The target is bS20, a protein of the small ribosomal subunit, from an unclassified Candidatus Riflebacteria bacterium.

Target sequence: MANTKSAAKNARKATRRHTLRVSVKSELKTLRKRALTAAETKAADVKEVTKTAIKKFAKAASNKYIHPKTASRKISRLMKAVNRLQA

The binder is a 90-residue minibinder with this starting sequence: MSEEDEKEERSFERLIKDAIKKLKKLAKKAGEDYKELAEMYEEAFKIIFEAFKEEGGKGQKEVERMLIELEEEALKELRRAARRARKKRR

Folding the sequences together gives this model.
Amino acid sequence: MANTKSAAKNARKATRRHTLRVSVKSELKTLRKRALTAAETKAADVKEVTKTAIKKFAKAASNKYIHPKTASRKISRLMKAVNRLQA
Amino acid sequence: MSEEDEKEERSFERLIKDAIKKLKKLAKKAGEDYKELAEMYEEAFKIIFEAFKEEGGKGQKEVERMLIELEEEALKELRRAARRARKKRR
């Protein structure tokens, strides 16, 4: 019976971490869209919005919500898209 | 912050400075046309370091891997851009 309580605790922890991962990934998508929109409209805050997005990708990798390689690719693609849209 | 954390932070800072130095050297060889691309990656390295410090140095190995991967992407992109520019230059 002791293993049953441990198994239930582990299941709840895994569910909560999955929910956090989904939430973080959703936030990253939103920040990416804001940065691209700011670049498309040549908004005055494009650099700040882009910086915020990059920080969030880095923090997500730091907390193991996304793989570091994924974070690097997303950051690189974001910067290239922002640079192209502002050109 | 411990003395060991300070040594790790300085080592991480050197990793970033070395990556930026490599990018500047490659951009200089590639010419002015690629200066903006190189500057973009340099800024990204600085932003990532800021994020690492804001997290209190959490996940140093993950962030180091990310920086290494980003450096590789940056060098690849600068080399591609240099090859395209040579083909279009007449």
């Amino acid at each position: 019976m002791a293993n049953t309580k441990s198994a239930a605790k582990n299941a709840r922890k895994a569910t909560r971490r999955h929910t956090l991962r989904v939430s973080v990934k959703s936030e990253l998508k939103t920040l990416r869209k804001r940065a691209l929109t700011a670049a498309e409209t040549k908004a005055a805050d494009v650099k700040e919005v882009t910086k915020t997005a990059i920080k969030k990708f880095a923090k997500a990798a730091s907390n193991k919500y996304i793989h570091p390689k994924t974070a690097s690719r997303k950051i690189s693609r974001l910067m290239k898209a922002v640079n192209r849209l502002q050109a | 912050m411990s003395e060991e954390d300070e040594k790790e932070e300085r080592s991480f800072e050197r990793l970033i400075k070395d990556a930026i130095k490599k990018l500047k050297k490659l951009a200089k060889k590639a010419g002015e046309d690629y200066k903006e691309l190189a500057e973009m990656y340099e800024e990204a390295f600085k932003i990532i370091f800021e994020a690492f410090k804001e997290e209190g140095g959490k996940g140093q190995k993950e962030v180091e891997r990310m920086l290494i991967e980003l450096e590789e992407e940056a060098l690849k992109e600068l080399r591609r851009a240099a090859r395209r520019a040579r083909k279009k230059r007449r």

The site is a helical surface running from target Lys51 to Asn83, where lysines surround nonpolar residues such as Ile54, Ala58, Ile75 and Met79. The binder faces it with helices 2 and 3 and the loop between them. Every structure and every effect on binding here is computed, not measured. Substitutions are always in the binder.

## Round 1: position 70

Q: Is p.Leu70Tyr a favourable change for binding the target?

A: No, it is predicted to be unfavourable. On helix 3, tyrosine meets the same target residues as leucine: Ser72, Ile75 and Ser76. Binder Tyr41 loses target Met79. The larger ring may fit less comfortably, though the contacts do not establish this.

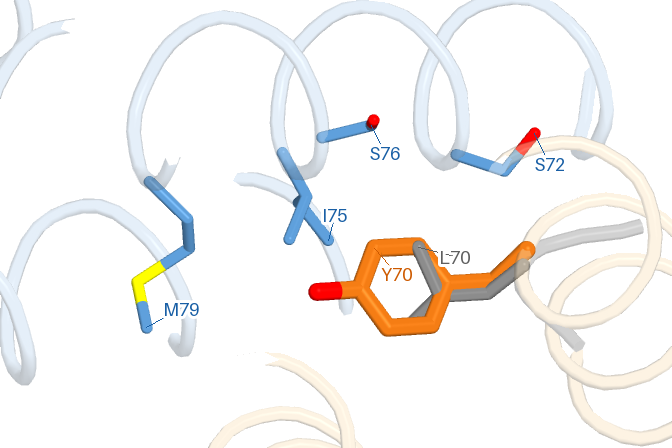
The p.Leu70Tyr substitution beside target Ser72, Ile75, Ser76 and Met79, with the old side chain gray, the new one orange and target residues blue. In every panel, a dashed line is a polar contact in that particular model; only those that persist from model to model count as bonds in the text.

## Round 2: positions 40 and 55

Q: True or false: compared with the running best, p.Met40Glu with p.Glu55Asp changes binding very little.

A: True, as predicted. On helix 2, Met40 rests against target Met79, Lys80 and Asn83, whereas glutamate only grazes Met79 and Asn83. In the loop, Asp55 gives up a hydrogen bond to target Asn63 but forms a salt bridge with Lys59. Losses and gains may cancel.

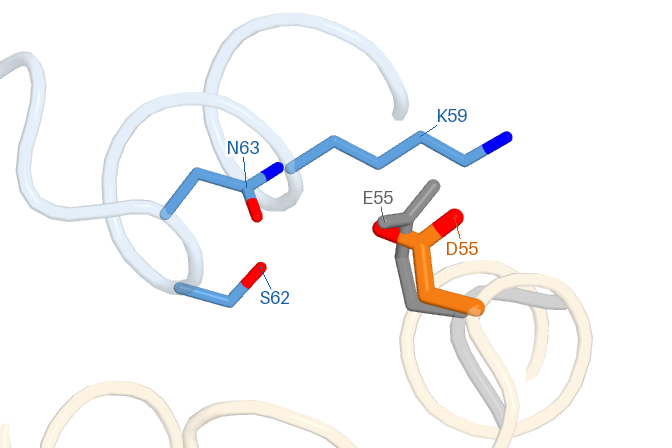
The p.Glu55Asp substitution with target Lys59, Ser62 and Asn63.

## Round 3: position 40

Q: Indicate whether p.Met40Lys raises, lowers or preserves binding.

A: It preserves predicted binding. Lysine keeps target Met79 and Asn83 but loses Lys80. Its long hydrocarbon stem can plausibly stand in for methionine.

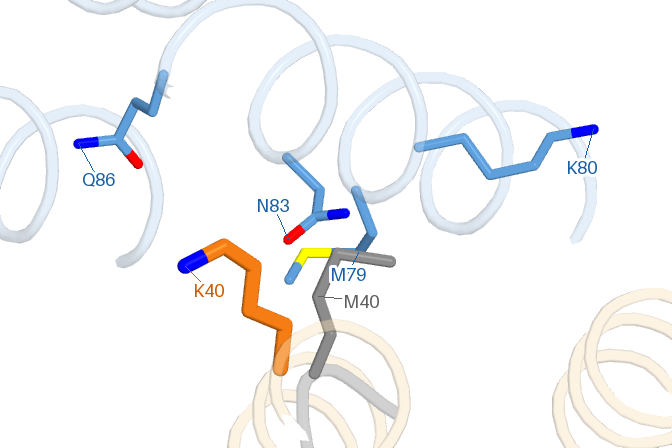
The p.Met40Lys substitution with target Met79, Lys80, Asn83 and Gln86.

## Round 4: position 55

Q: Is binding better after p.Glu55Ser, or not?

A: Not better; the prediction is essentially unchanged. The short serine hardly reaches target Lys59 and loses the hydrogen bond to Asn63. Glutamate's contacts seem dispensable in this design.

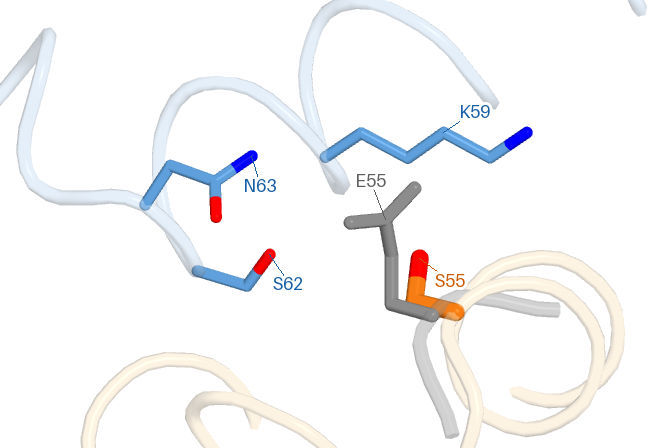
The p.Glu55Ser substitution with target Lys59, Ser62 and Asn63.

## Round 5: positions 50 and 62

Q: How does the binder with p.Glu50Met and p.Glu62Lys compare with the running best?

A: It is predicted to roughly match it. On helix 2, Met50 loses glutamate's salt bridges to target Lys51 and Lys55. On helix 3, Lys62 still lies against target Lys64 and Pro68, but without the salt bridge to Lys64. Such charge pairs may add little, since water competes for them.

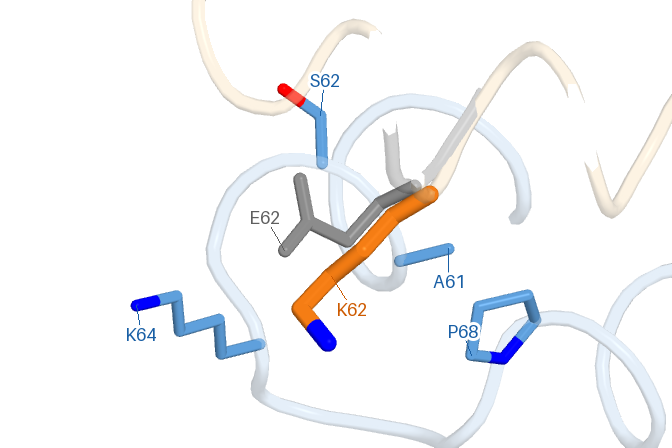
The p.Glu62Lys substitution with target Ala61, Ser62, Lys64 and Pro68.

## Round 6: position 59

Q: Is p.Gly59Leu a gain-of-affinity substitution?

A: No, it reduces predicted affinity. Glycine, early in helix 3, just brushes target Ser62, and leucine finds no lasting partner. Nearby contacts shift: binder Ala51 leaves target Lys59, while binder Gln60 gains a hydrogen bond to target Ser62. Glycine may allow a backbone shape near the loop that leucine disfavours.

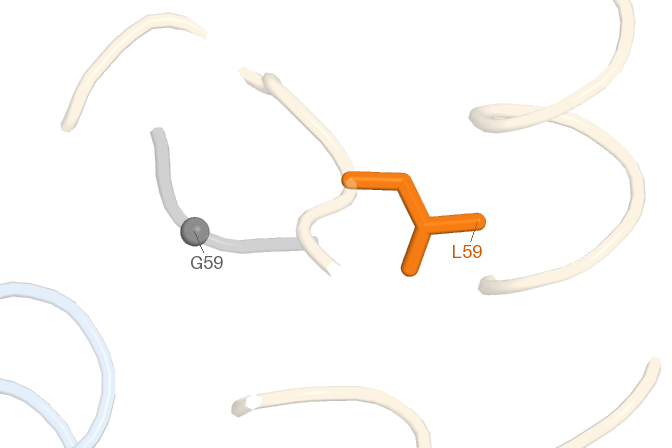
The p.Gly59Leu substitution, with the old binder laid onto the new pose and no target residue close enough to draw.

## Round 7: position 55

Q: Could you say whether p.Glu55Asp alone is a favourable change?

A: It is predicted to be neutral. Aspartate stays against target Lys59 and loses the hydrogen bond to Asn63, so a shorter side chain again seems acceptable. Binder Tyr41 also loses target Met79, suggesting that this loss alone does not explain round 1.

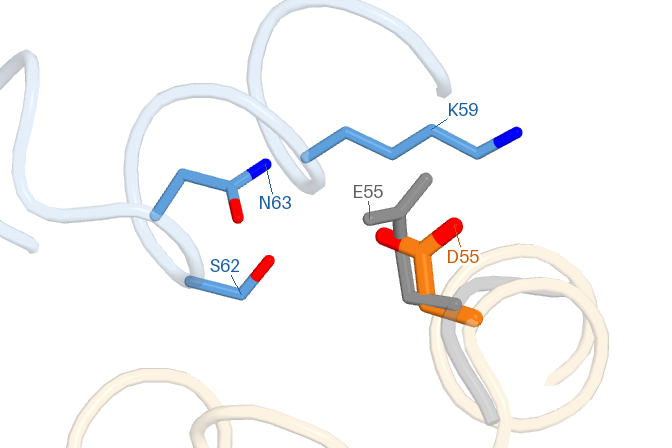
The p.Glu55Asp substitution with target Lys59, Ser62 and Asn63.

## Round 8: position 48

Q: True or false: p.Ile48Leu changes binding very little.

A: False; predicted binding improves, and this becomes the running best. On helix 2, isoleucine sits against target Ala58 and Ile75, while leucine only skims Ala58. Meanwhile, binder Glu55 gains a salt bridge to target Lys59 and a hydrogen bond to Ser62, and binder Glu54 lets go of target Lys55. The benefit may be indirect: leucine branches farther from the backbone and suits helices well, perhaps letting the loop settle differently.

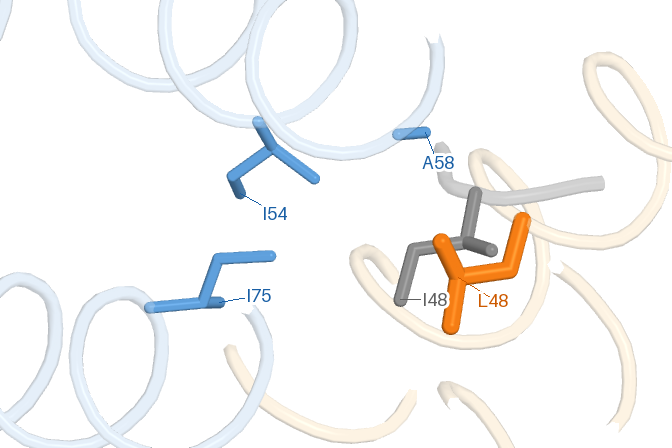
The p.Ile48Leu substitution with target Ile54, Ala58 and Ile75.

## Round 9: positions 41 and 73

Q: Does p.Tyr41Asp with p.Glu73Leu raise, lower or preserve binding?

A: The pair sharply lowers predicted binding. On helix 2, Tyr41 hydrogen-bonds to target Ser76 and covers Ser76 and Met79; aspartate holds neither. On helix 3, Glu73 leans on target Ser76, but leucine only grazes that area. Uncovering this patch is a likely cause, though the blame cannot be divided between the substitutions.

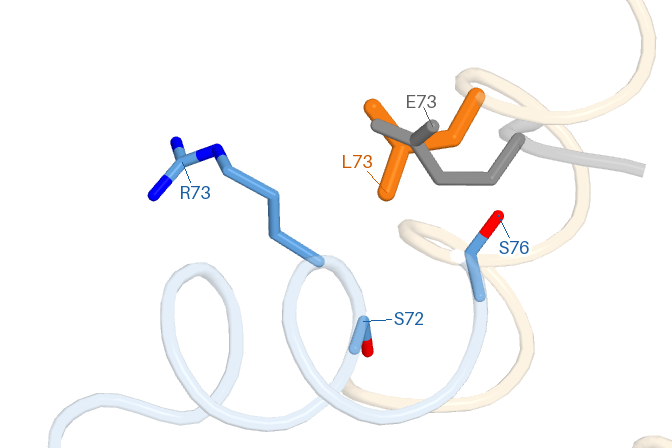
The p.Glu73Leu substitution with target Ser72, Arg73 and Ser76.

## Round 10: position 69

Q: Is binding better after p.Glu69Tyr, or not?

A: Not better; computed binding stays about level. This helix 3 position keeps target Lys69, and the ring adds contact with Pro68. The extra contact may be too peripheral to matter.

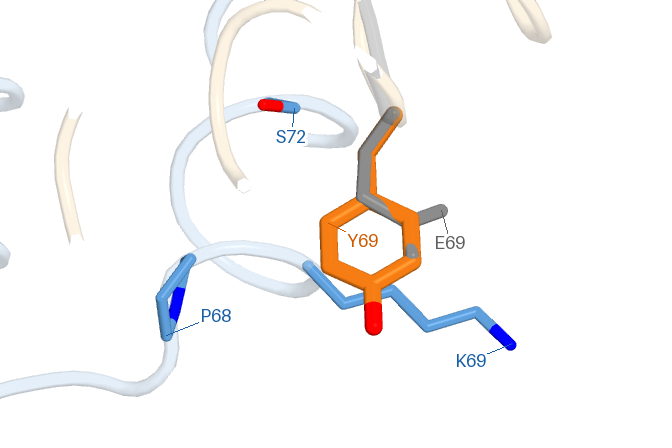
The p.Glu69Tyr substitution with target Pro68, Lys69 and Ser72.

## Round 11: position 65

Q: Evaluate how p.Arg65Leu affects the binder compared with the running best.

A: It probably matches the running best in predicted binding. Both side chains touch target Pro68 from helix 3, so the positive charge seems unnecessary. Binder Glu69 gains a salt bridge to target Arg73, without evident benefit.

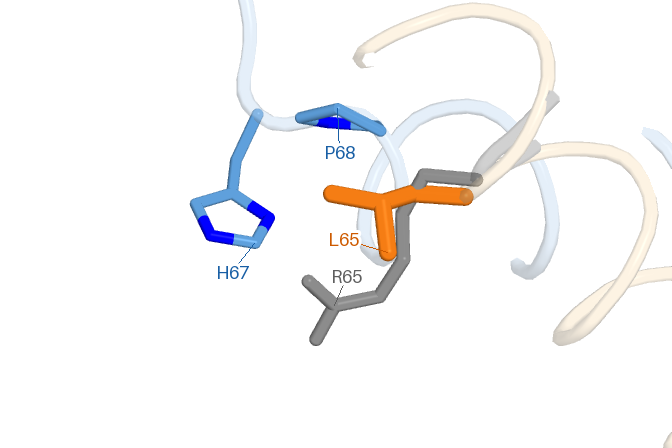
The p.Arg65Leu substitution with target His67 and Pro68.

## Round 12: positions 47 and 73

Q: Does p.Ile47Gly with p.Glu73Asp bring a gain of affinity?

A: No, predicted affinity falls. On helix 2, Ile47 lies against target Lys51, Ile54 and Lys55, while glycine scarcely reaches Lys55. Asp73 gains a hydrogen bond to target Ser76 and a salt bridge to Lys80, but binder Tyr41 loses Ser76. Lost nonpolar contact, glycine's tendency to loosen helices or the change around Tyr41 could each contribute.

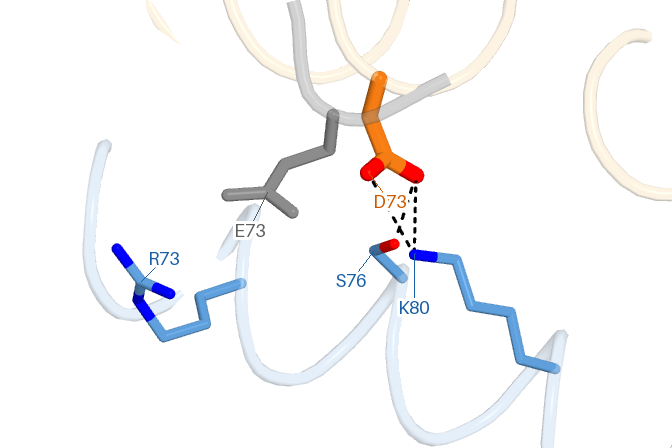
The p.Glu73Asp substitution with target Arg73, Ser76 and Lys80.

## Round 13: positions 41 and 73

Q: Is p.Tyr41Val with p.Glu73Asn a favourable change?

A: No, it is predicted to be strongly unfavourable. The binder cannot be placed reliably, so its new contacts are unknown. Valine lacks tyrosine's reach and its hydroxyl for target Ser76, and asparagine is shorter than glutamate and uncharged. As in round 9, these positions seem to matter, but neither is tested alone.

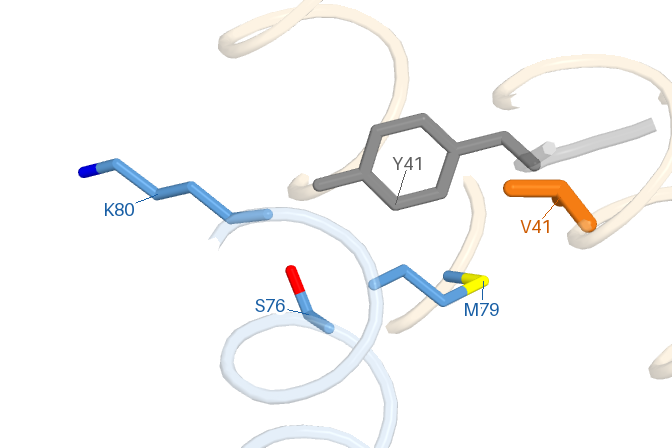
The p.Tyr41Val substitution with target Ser76, Met79 and Lys80.

## Round 14: position 55

Q: True or false: p.Glu55Trp changes binding very little.

A: False; predicted binding deteriorates greatly. Tryptophan presses against target Ala58, Lys59 and Ser62, giving up the salt bridge to Lys59 and the hydrogen bond to Ser62. Binder Ile47 also loses target Lys55. Since serine and aspartate are tolerated, albeit before p.Ile48Leu, bulk is a likelier problem than lost charge alone.

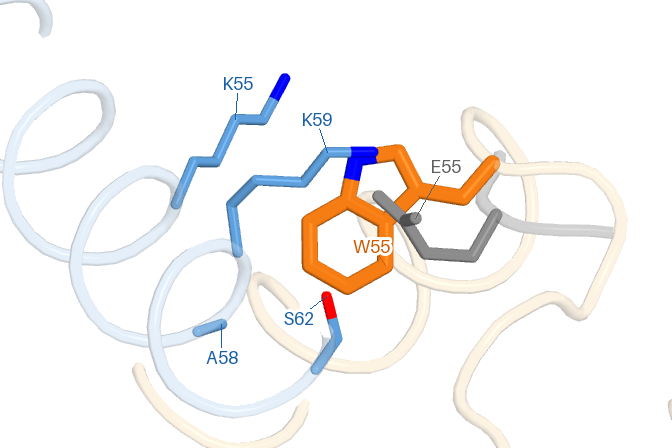
The p.Glu55Trp substitution with target Lys55, Ala58, Lys59 and Ser62, the old binder laid onto the new pose.

## Round 15: positions 44 and 62

Q: Indicate whether p.Ala44Ser with p.Glu62Val raises, lowers or preserves binding.

A: The pair raises predicted binding and joins p.Ile48Leu in the running best. On helix 2, Ser44 touches target Met79 just as alanine does. Val62 keeps target Ala61 and Pro68, and trades Lys64 and its salt bridge for contact with Ser62. Binder Glu50 regains salt bridges to target Lys51 and Lys55. Compact, nonpolar valine may suit the alanine and proline surface, but neither substitution can be credited alone.

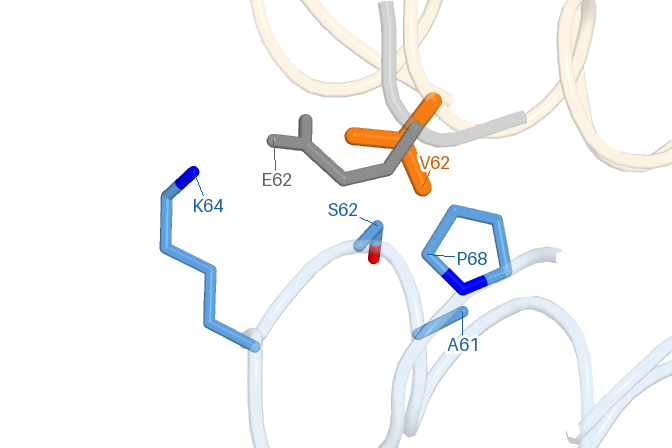
The p.Glu62Val substitution with target Ala61, Ser62, Lys64 and Pro68.

## Round 16: position 40

Q: Is binding better after p.Met40Gln, or not?

A: Not better; it is expected to stay much the same. Glutamine keeps target Met79 and Asn83, loses Val82 and hydrogen-bonds to Gln86. This position at the edge of the site again appears to accept a long polar side chain.

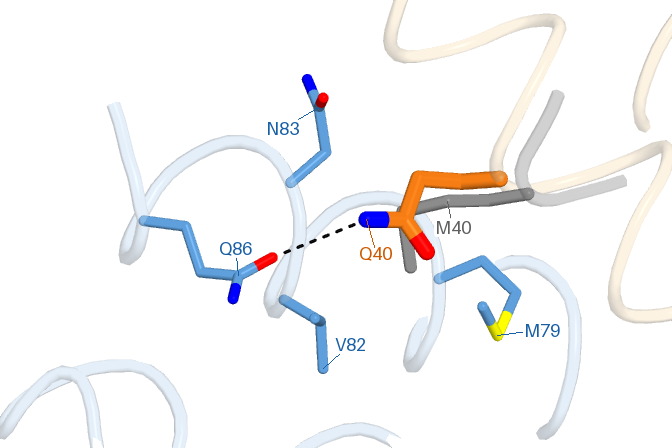
The p.Met40Gln substitution with target Met79, Val82, Asn83 and Gln86.

## Round 17: position 66

Q: How does the binder with p.Met66Gln compare with the running best?

A: It is predicted to underperform. From helix 3, Met66 nestles among target Ala58, Ala61, Pro68 and Ala71. Glutamine loses Ala71 and adds a hydrogen bond to the Ala58 backbone, while binder Glu50 loses its salt bridges. The new bond probably fails to repay the cost of putting an amide in a nonpolar hollow.

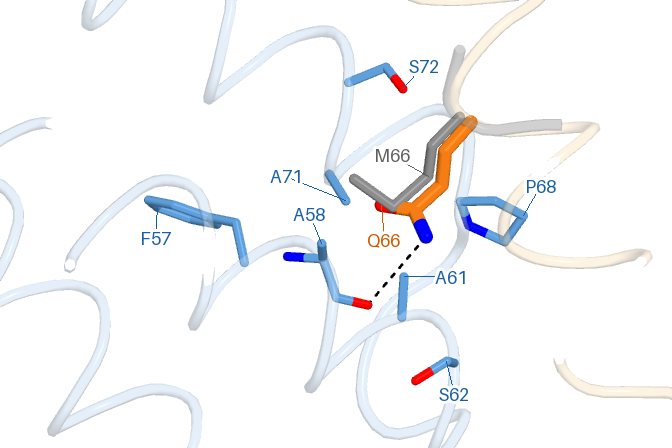
The p.Met66Gln substitution with target Phe57, Ala58, Ala61, Ser62, Pro68, Ala71 and Ser72.

## What this target wants

The best design overall comes from round 15 and carries p.Ala44Ser, p.Ile48Leu and p.Glu62Val. It is predicted to bind far better than the start, with a confidently modelled interface.

Final sequence: MSEEDEKEERSFERLIKDAIKKLKKLAKKAGEDYKELAEMYEESFKILFEAFKEEGGKGQKVVERMLIELEEEALKELRRAARRARKKRR

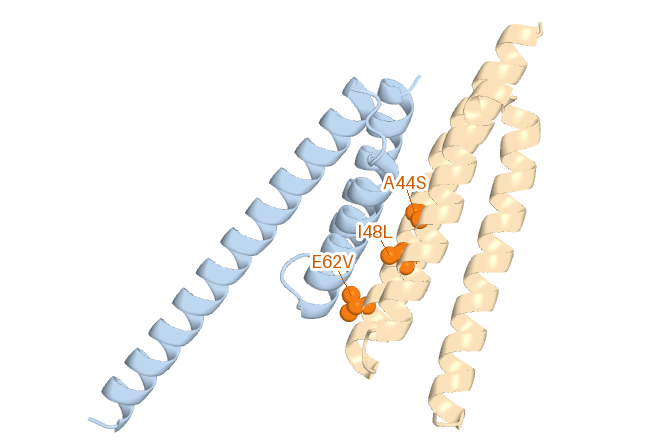
The final complex, with the target pale blue, the binder pale orange and side chains that differ from the start as orange spheres.

The predictions favour nonpolar side chains of fitting size at the heart of the interface: binder Met66 among target Ala58, Ala61, Pro68 and Ala71, binder Leu70 against target Ile75, and leucine over isoleucine at binder position 48. On evidence from paired substitutions only, they also favour keeping binder Tyr41 and Glu73 around target Ser76, keeping binder Ile47 against target Ile54, and combining a small Ser44 with Val62 in the binder.

Binder positions 40, 65 and 69 tolerate the replacements tried, and extra salt bridges do not reliably improve predicted binding. The predictions argue against bulk at binder positions 55, 59 and 70, a polar amide at 66, and replacing Tyr41 and Glu73 together.